The target is the enamine deaminase RidA from Alphaproteobacteria.

Target sequence: MAKITRTNPEGISKPFSNYSHVVTAEGAQKLVFCAGQVGADVDGKVLPPDDFDAQAKMVMANLTKALAAGGAKIADVTKITIYICNPHDVPKARGLLQTYFAGAAPASTLCILRGLANPNFLLEIEAIAAV

Starting binder sequence: GEYEGYSEEELEEAAEEIAEEYREEYAEEYDVEAELLDVYPNYENPNIWYFMLLDSEGNVSVVKLILD

Here is the predicted structure of the unmutated complex.
Amino acid sequence: MAKITRTNPEGISKPFSNYSHVVTAEGAQKLVFCAGQVGADVDGKVLPPDDFDAQAKMVMANLTKALAAGGAKIADVTKITIYICNPHDVPKARGLLQTYFAGAAPASTLCILRGLANPNFLLEIEAIAAV
Amino acid sequence: GEYEGYSEEELEEAAEEIAEEYREEYAEEYDVEAELLDVYPNYENPNIWYFMLLDSEGNVSVVKLILD
Repeated sequence: MAKITRTNPEGISKPFSNYSHVVTAEGAQKLVFCAGQVGADVDGKVLPPDDFDAQAKMVMANLTKALAAGGAKIADVTKITIYICNPHDVPKARGLLQTYFAGAAPASTLCILRGLANPNFLLEIEAIAAV
Repeated sequence: GEYEGYSEEELEEAAEEIAEEYREEYAEEYDVEAELLDVYPNYENPNIWYFMLLDSEGNVSVVKLILD
């Protein structure tokens, strides 16, 4: 079982939301790499392109299932990257860390992109876990 | 408290049992199917746990659990 350490070192500003600047995983038996998850249901139907919260819920359900397929839990996540397309969604994207990664505080990157693979996707989240 | 002296494994077992009871009550109350997606501890406080629930209508919720 991996020993996970979360630190915010001196000399770097306090994180802007509920994440850690550095996450280390020592003695991991397995690394789990999740492809970016999007706001599509099990049939591949894309949720409404004007509903960030609905898409975010589906992204998190999909990501949690992907992690479980690799034998990982949310608590095992060391790194995420959150991709959004609208700068006005930054507060909502930061809120995802508080809501869905409560108590996990992974290392995190948030990027605002010109677009995702389908123009109707409002966000995409990829993750790396260590077990 | 009730959970004083519990090991991390015992706390996890308790959290999973409580989450399953919640899932059953939720499914019955709202007449939906419901699935537990994850049960996991807070990294700073081992008495704080979270569980994630998905129902058949696509609702996702995260519930905070305090074992004290």

All structures and binding changes described here are a computational model's predictions, and none has been measured.

## Mutant 1: L37N/Y40L

Problem: In the binder's first strand, L37 lies against target A61, T64 and K65, while Y40 touches target I74 and A75 and hydrogen-bonds to the backbone of Y100 and A102. What does L37N/Y40L do?

Solution: The pair is predicted to be deleterious, and the model finds no reliable binding mode. Asparagine is less greasy than leucine, and leucine lacks tyrosine's ring and hydroxyl, so either could be responsible. The starting design remains the baseline.

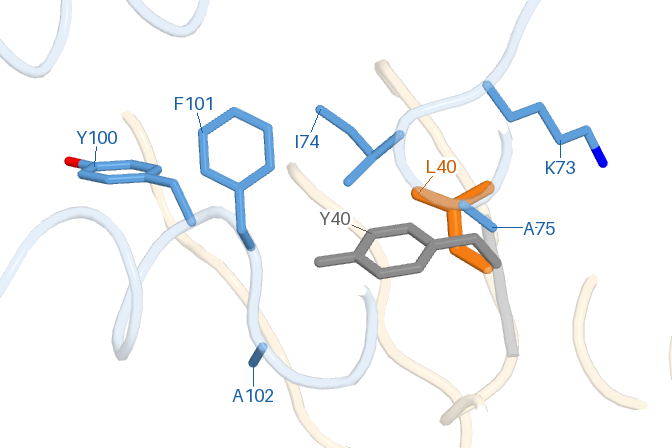
Y40L overlaid on the earlier pose near target I74, A75, Y100 and A102, with the old side chain gray, the new one orange and target residues blue. Throughout, dashed lines are the polar contacts of just the one model drawn; only those that persist from model to model count as bonds in the text.

## Mutant 2: N59D

Problem: Binder N59, in the third strand, has no lasting contact with the target. How does N59D fare?

Solution: Predicted affinity is higher. D59 forms a salt bridge with target K57, probably because aspartate supplies a complementary charge with almost no change of shape. N59D joins the baseline.

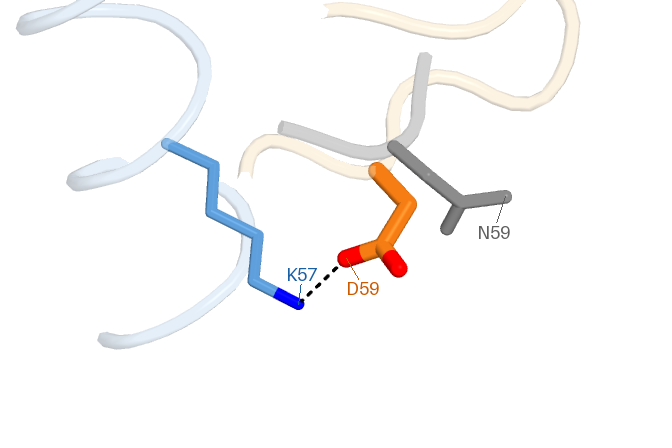
N59D with target K57.

## Mutant 3: Y40F/Y43K

Problem: Binder Y40 hydrogen-bonds to the target's A102 backbone. Binder Y43, in a loop, rests on target R6 and G103 to A105, with a backbone hydrogen bond to G103. What follows from Y40F/Y43K?

Solution: Predicted affinity is much lower, with no trustworthy pose. F40 lacks the hydrogen-bonding hydroxyl, and K43 replaces a ring with a positive charge near target R6. Both are plausible causes, and neither mutation is kept.

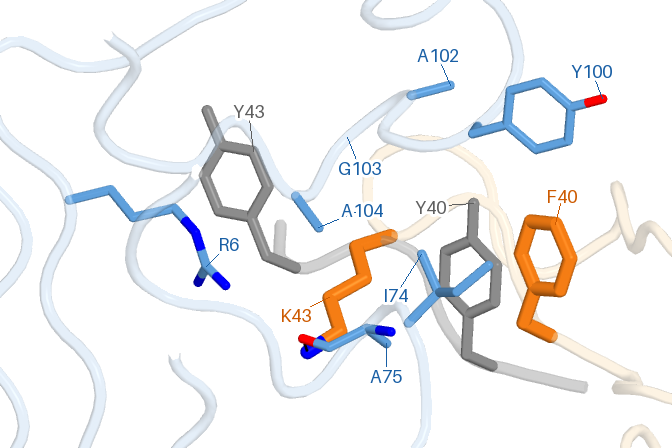
Y43K and Y40F with target R6, I74, A75, A102 and G103.

## Mutant 4: V39A/N42R

Problem: Binder V39 hydrogen-bonds through its backbone to target K73, and loop residue N42 only grazes target G103. What is the effect of V39A/N42R?

Solution: The mutant is predicted to be strongly deleterious and cannot be placed with confidence. The old contacts explain little, since alanine keeps the backbone. It may support the strand less well, or arginine may suit this lysine-bearing surface poorly. The baseline stands.

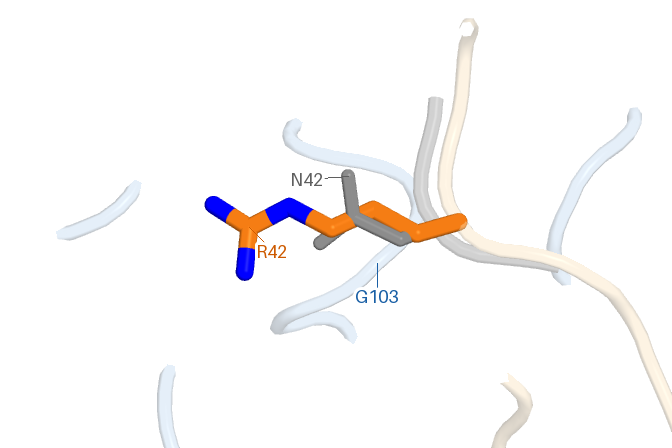
N42R with target G103.

## Mutant 5: D59S/V62I

Problem: In the binder's third strand, D59 pairs with target K57 and V62 sits against target Y100. What happens with D59S/V62I?

Solution: Predicted affinity falls sharply, and the pose becomes uncertain. Serine cannot form the salt bridge, but the starting design docks without it, so crowding by the larger isoleucine may contribute. Both mutations are dropped.

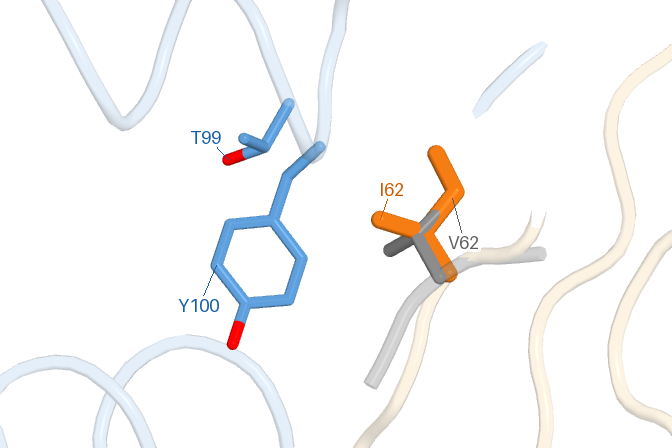
V62I with target T99 and Y100.

## Mutant 6: Y40W/M52F

Problem: Binder Y40 lies on target I74 and A75, and M52, in the second strand, touches target T64, I74 and Y100. How does Y40W/M52F compare with the baseline?

Solution: It is predicted to be strongly deleterious, and no convincing complex emerges. Both side chains grow near target I74 and might crowd the site, while tryptophan also lacks the hydroxyl that can reach target A102. The baseline is unchanged.

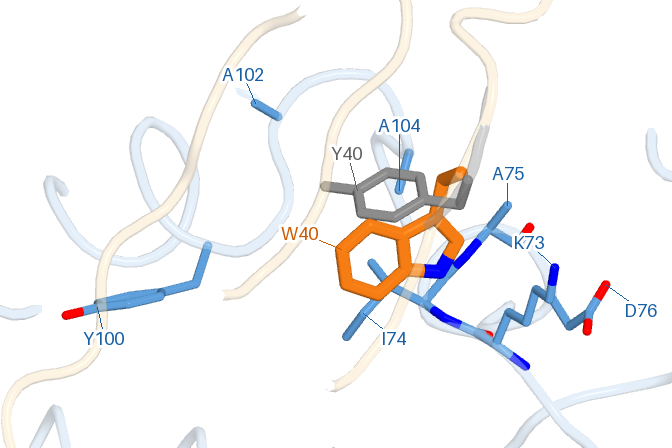
Y40W overlaid on the earlier pose near target I74, A75, Y100 and A102.

## Mutant 7: L54F/G58D

Problem: Binder L54, in the second strand, contacts target A61, and G58, in the third, just brushes target K57. What does L54F/G58D change?

Solution: The pair is predicted to be beneficial and enters the baseline. F54 spreads across target M58, A61 and K65, and binder D58 also meets target M58. Elsewhere, binder D38 trades target I74 for T64, while the E16 salt bridge to target K73 and the Y40 hydrogen bond to target A102 disappear. Broader coverage of the target helix probably outweighs these losses, though the credit cannot be divided.

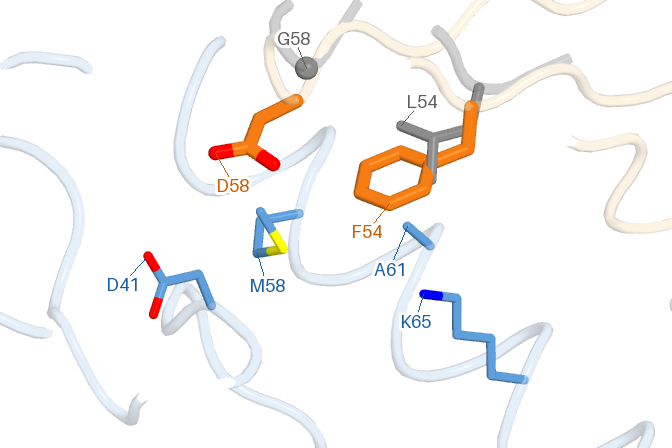
L54F and G58D with target D41, M58, A61 and K65.

## Mutant 8: V63T

Problem: Binder V63, in the third strand, makes no regular contact with the target. What does V63T do?

Solution: Predicted affinity rises, and V63T is carried forward. T63 stays off the target too. Binder D38 regains target I74, Y40 shifts its hydrogen bonding from the target's Y100 backbone to A102, and M52 loses target Y100. The effect may be an indirect reseating of the sheet, but the contacts give no clear explanation.

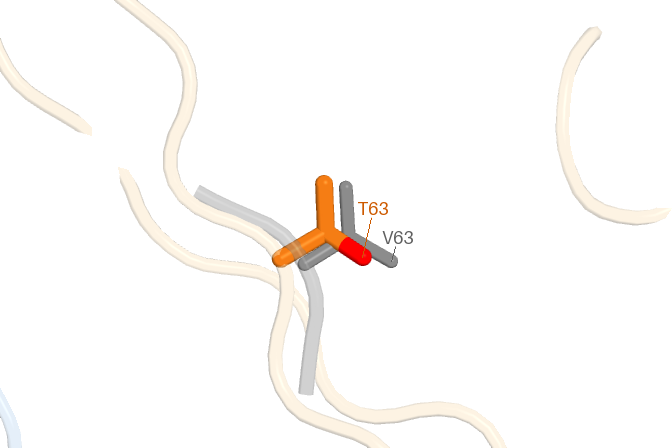
V63T, with no target residue close enough to be drawn.

## Mutant 9: E16S

Problem: In the current baseline, binder helix residue E16 again forms a salt bridge with target K73. What is the result of E16S?

Solution: The mutation is predicted to be neutral and is not adopted. S16 makes no persistent target contact. The bridge is probably dispensable because binder E12 also pairs with that lysine.

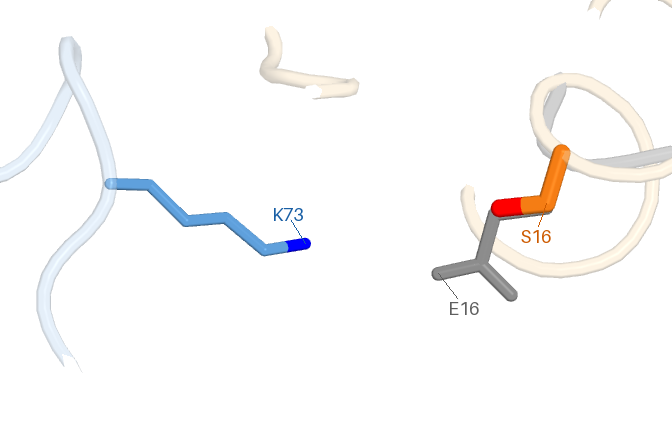
E16S with target K73.

## Mutant 10: D38R

Problem: Binder D38, in the first strand, lies against target K73 and I74 and hydrogen-bonds to the I74 backbone. How does D38R fare?

Solution: Predicted affinity is far lower, and the model cannot settle on a pose. Aspartate can accept a hydrogen bond from a backbone NH, whereas arginine's side chain cannot, and it brings bulk and positive charge beside target K73. D38 stays.

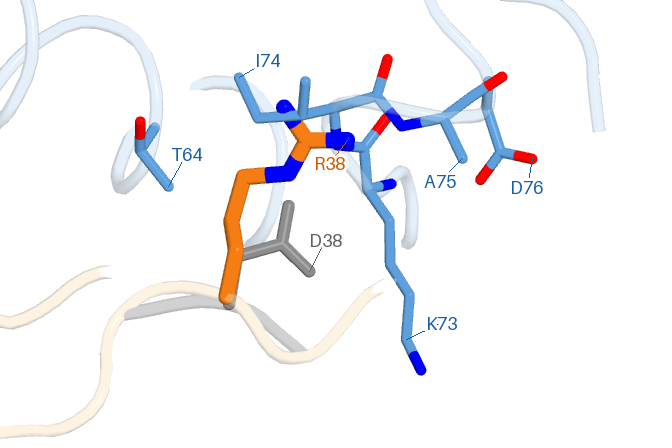
D38R overlaid on the earlier pose near target T64, K73 and I74.

## Mutant 11: N42E/Y43E

Problem: In the binder loop, N42 skims target G103, and Y43 covers target R6 and G103 to A105. What comes of N42E/Y43E?

Solution: The pair is predicted to be deleterious and is discarded. E42 touches target G103, and binder M52 regains target Y100. E43 keeps the backbone hydrogen bond to G103 and forms a salt bridge with R6, but no longer lies along G103 to A105. The charge pair may not repay the lost ring, although E42 could share the blame.

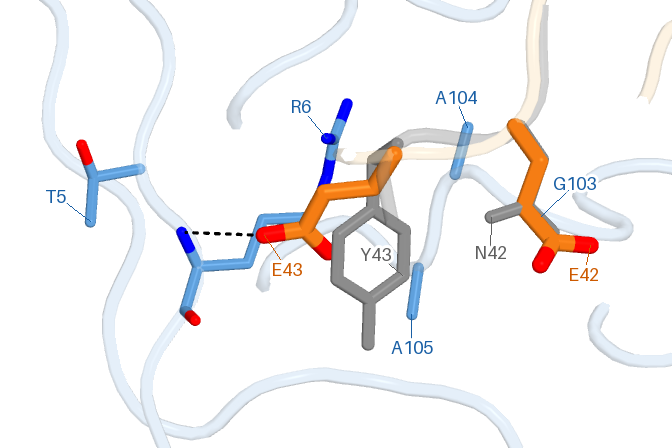
Y43E and N42E with target R6, G103, A104 and A105.

## Mutant 12: E12N/Y40M

Problem: Binder helix residue E12 pairs with target K73. Binder Y40 touches target K73 to A75 and hydrogen-bonds to A102. What does E12N/Y40M do?

Solution: Predicted affinity drops steeply, leaving no dependable pose. Asparagine removes the charge, and methionine removes both ring and hydroxyl. Either loss could matter, though Y40 is a recurring suspect. The baseline holds.

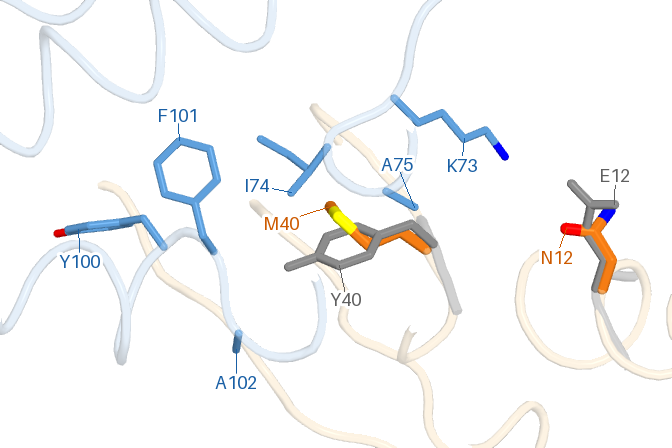
Y40M and E12N overlaid on the earlier pose near target K73, I74, A75 and A102.

## Mutant 13: N42D/Y43F

Problem: Binder N42 is at the fringe of target G103, and Y43 lies over target R6 and G103 to A105. What is the effect of N42D/Y43F?

Solution: Predicted affinity is higher, and both mutations join the baseline. D42 still only grazes G103. F43 no longer leans on G103 but keeps the backbone hydrogen bond to it and the contacts with R6, A104 and A105. The ring seems to suffice without a hydroxyl, but the contacts do not reveal which mutation helps.

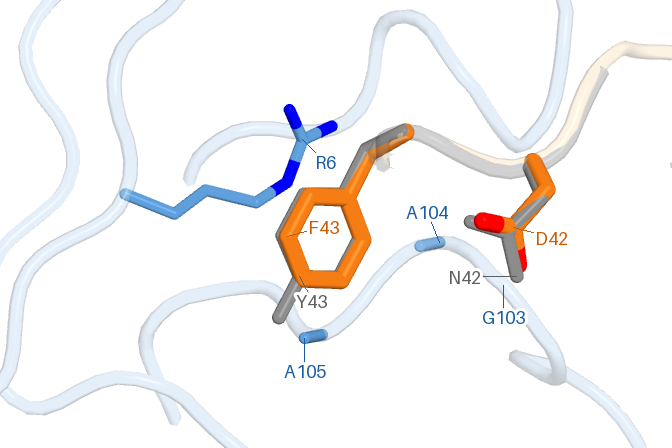
Y43F and N42D with target R6, G103, A104 and A105.

## Mutant 14: Y40V

Problem: Binder Y40 now touches target K73, I74, A75 and A102 and hydrogen-bonds to the A102 backbone. What happens with Y40V alone?

Solution: The mutation is predicted to be strongly deleterious, with no credible docking. Valine is probably too short to fill the site, and its side chain cannot hydrogen-bond. Here the loss belongs to position 40 alone, consistent with the earlier pairs that replace this tyrosine. Y40 is retained.

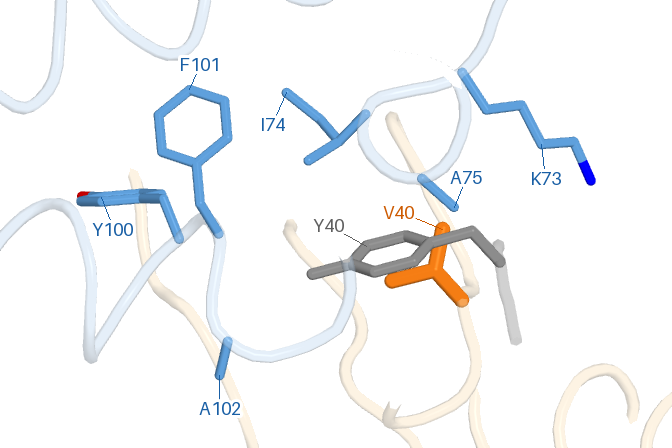
Y40V with target K73, I74, A75 and A102.

## Mutant 15: F43Y/M52F

Problem: Binder F43 rests on target R6, A104 and A105, while M52 touches target T64. How does F43Y/M52F compare?

Solution: Predicted affinity is lower, so the baseline stays. Y43 adds contact with target G103, and F52 reaches target M60, T64, I74 and Y100. More contact is not necessarily a better fit: the rigid F52 may strain the interface, or restoring Y43 may undo an earlier gain.

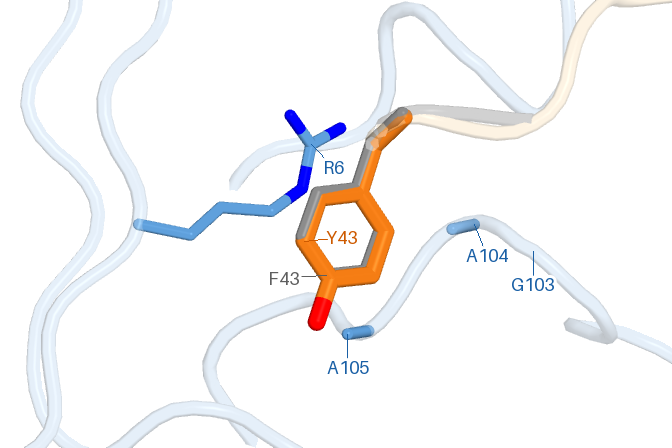
F43Y with target R6, G103, A104 and A105.

## Mutant 16: Y50M

Problem: Binder Y50, in the second strand, lies against target A102 and G103. What does Y50M do?

Solution: It is predicted to be strongly deleterious and is rejected. M50 touches the same residues, so the contacts alone do not explain the loss. A flat, rigid ring may cover this small-residue loop better than a flexible chain does.

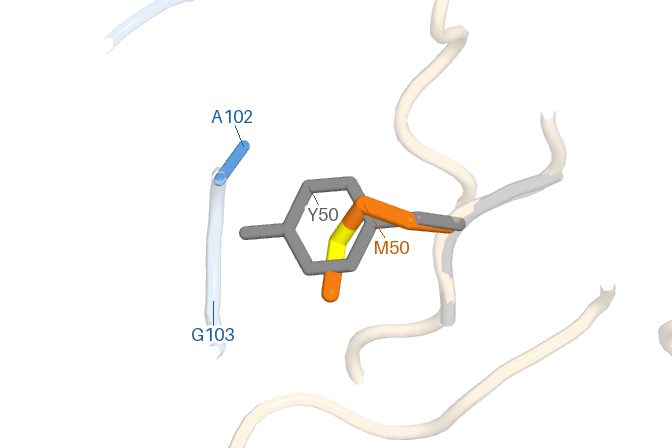
Y50M with target A102 and G103.

## Mutant 17: P41A/D58K

Problem: Binder P41, in the first strand, is in marginal contact with target A75 and G103, and binder D58 touches target M58. What follows from P41A/D58K?

Solution: The pair is predicted to be neutral and is not kept. Binder A41 remains peripheral, while K58 still touches target M58 and gains a salt bridge with target D41. Position 58 seems to accept either charge, unless the two mutations offset each other.

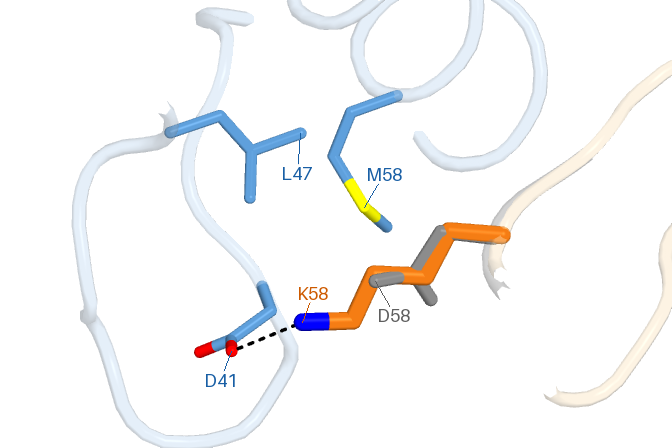
D58K with target D41, L47 and M58.

## Mutant 18: D38T

Problem: Binder D38 contacts target K73 and I74 and hydrogen-bonds to the I74 backbone. How does D38T fare?

Solution: Predicted affinity is much lower, and D38 is kept. T38 touches target T64 instead and loses the hydrogen bond, while binder P41 settles against target A75. Together with D38R, this suggests that the site favors a short, negatively charged hydrogen-bond acceptor.

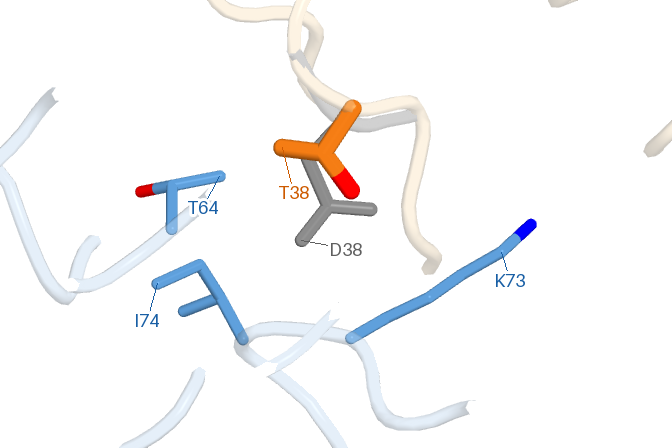
D38T with target T64, K73 and I74.

## The resulting design

The best design is mutant 13, carrying N42D/Y43F/L54F/G58D/N59D/V63T. Its predicted affinity is far higher than the starting design's, and its interface is modelled with confidence.

Final binder sequence: GEYEGYSEEELEEAAEEIAEEYREEYAEEYDVEAELLDVYPDFENPNIWYFMLFDSEDDVSVTKLILD

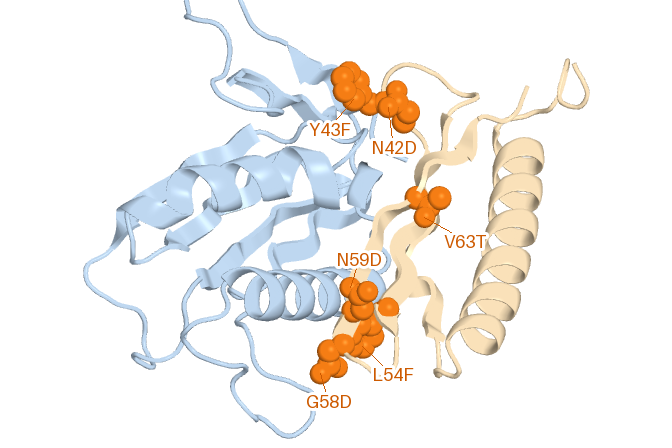
The final complex, with the target pale blue, the binder pale orange and side chains that differ from the start as orange spheres.

## What the target wants

The predictions favor a first strand anchored at target K73 to A75, with aspartate at binder position 38 and tyrosine at 40, each hydrogen-bonding to target backbone. Along the target's A102 to A105 loop they favor aromatic rings: tyrosine at 50 and, on evidence from paired mutations, phenylalanine at 43.

Binder L37, M52 and F54 provide nonpolar cover for the target helix from M58 to K65, while V60 and V62 meet target Y100. Acidic residues complement the target's lysines: D59 improves predicted affinity at K57, E12 pairs with K73, and E35 with K65. Threonine is favored at 63 despite lying off the interface, whereas positions 16, 41 and 58 appear tolerant.

The predictions argue against replacing binder D38, Y40 or Y50 and, less certainly, against positive charge at 42 or 43 and extra bulk at 52 or 62. An added contact or salt bridge does not by itself ensure higher predicted affinity.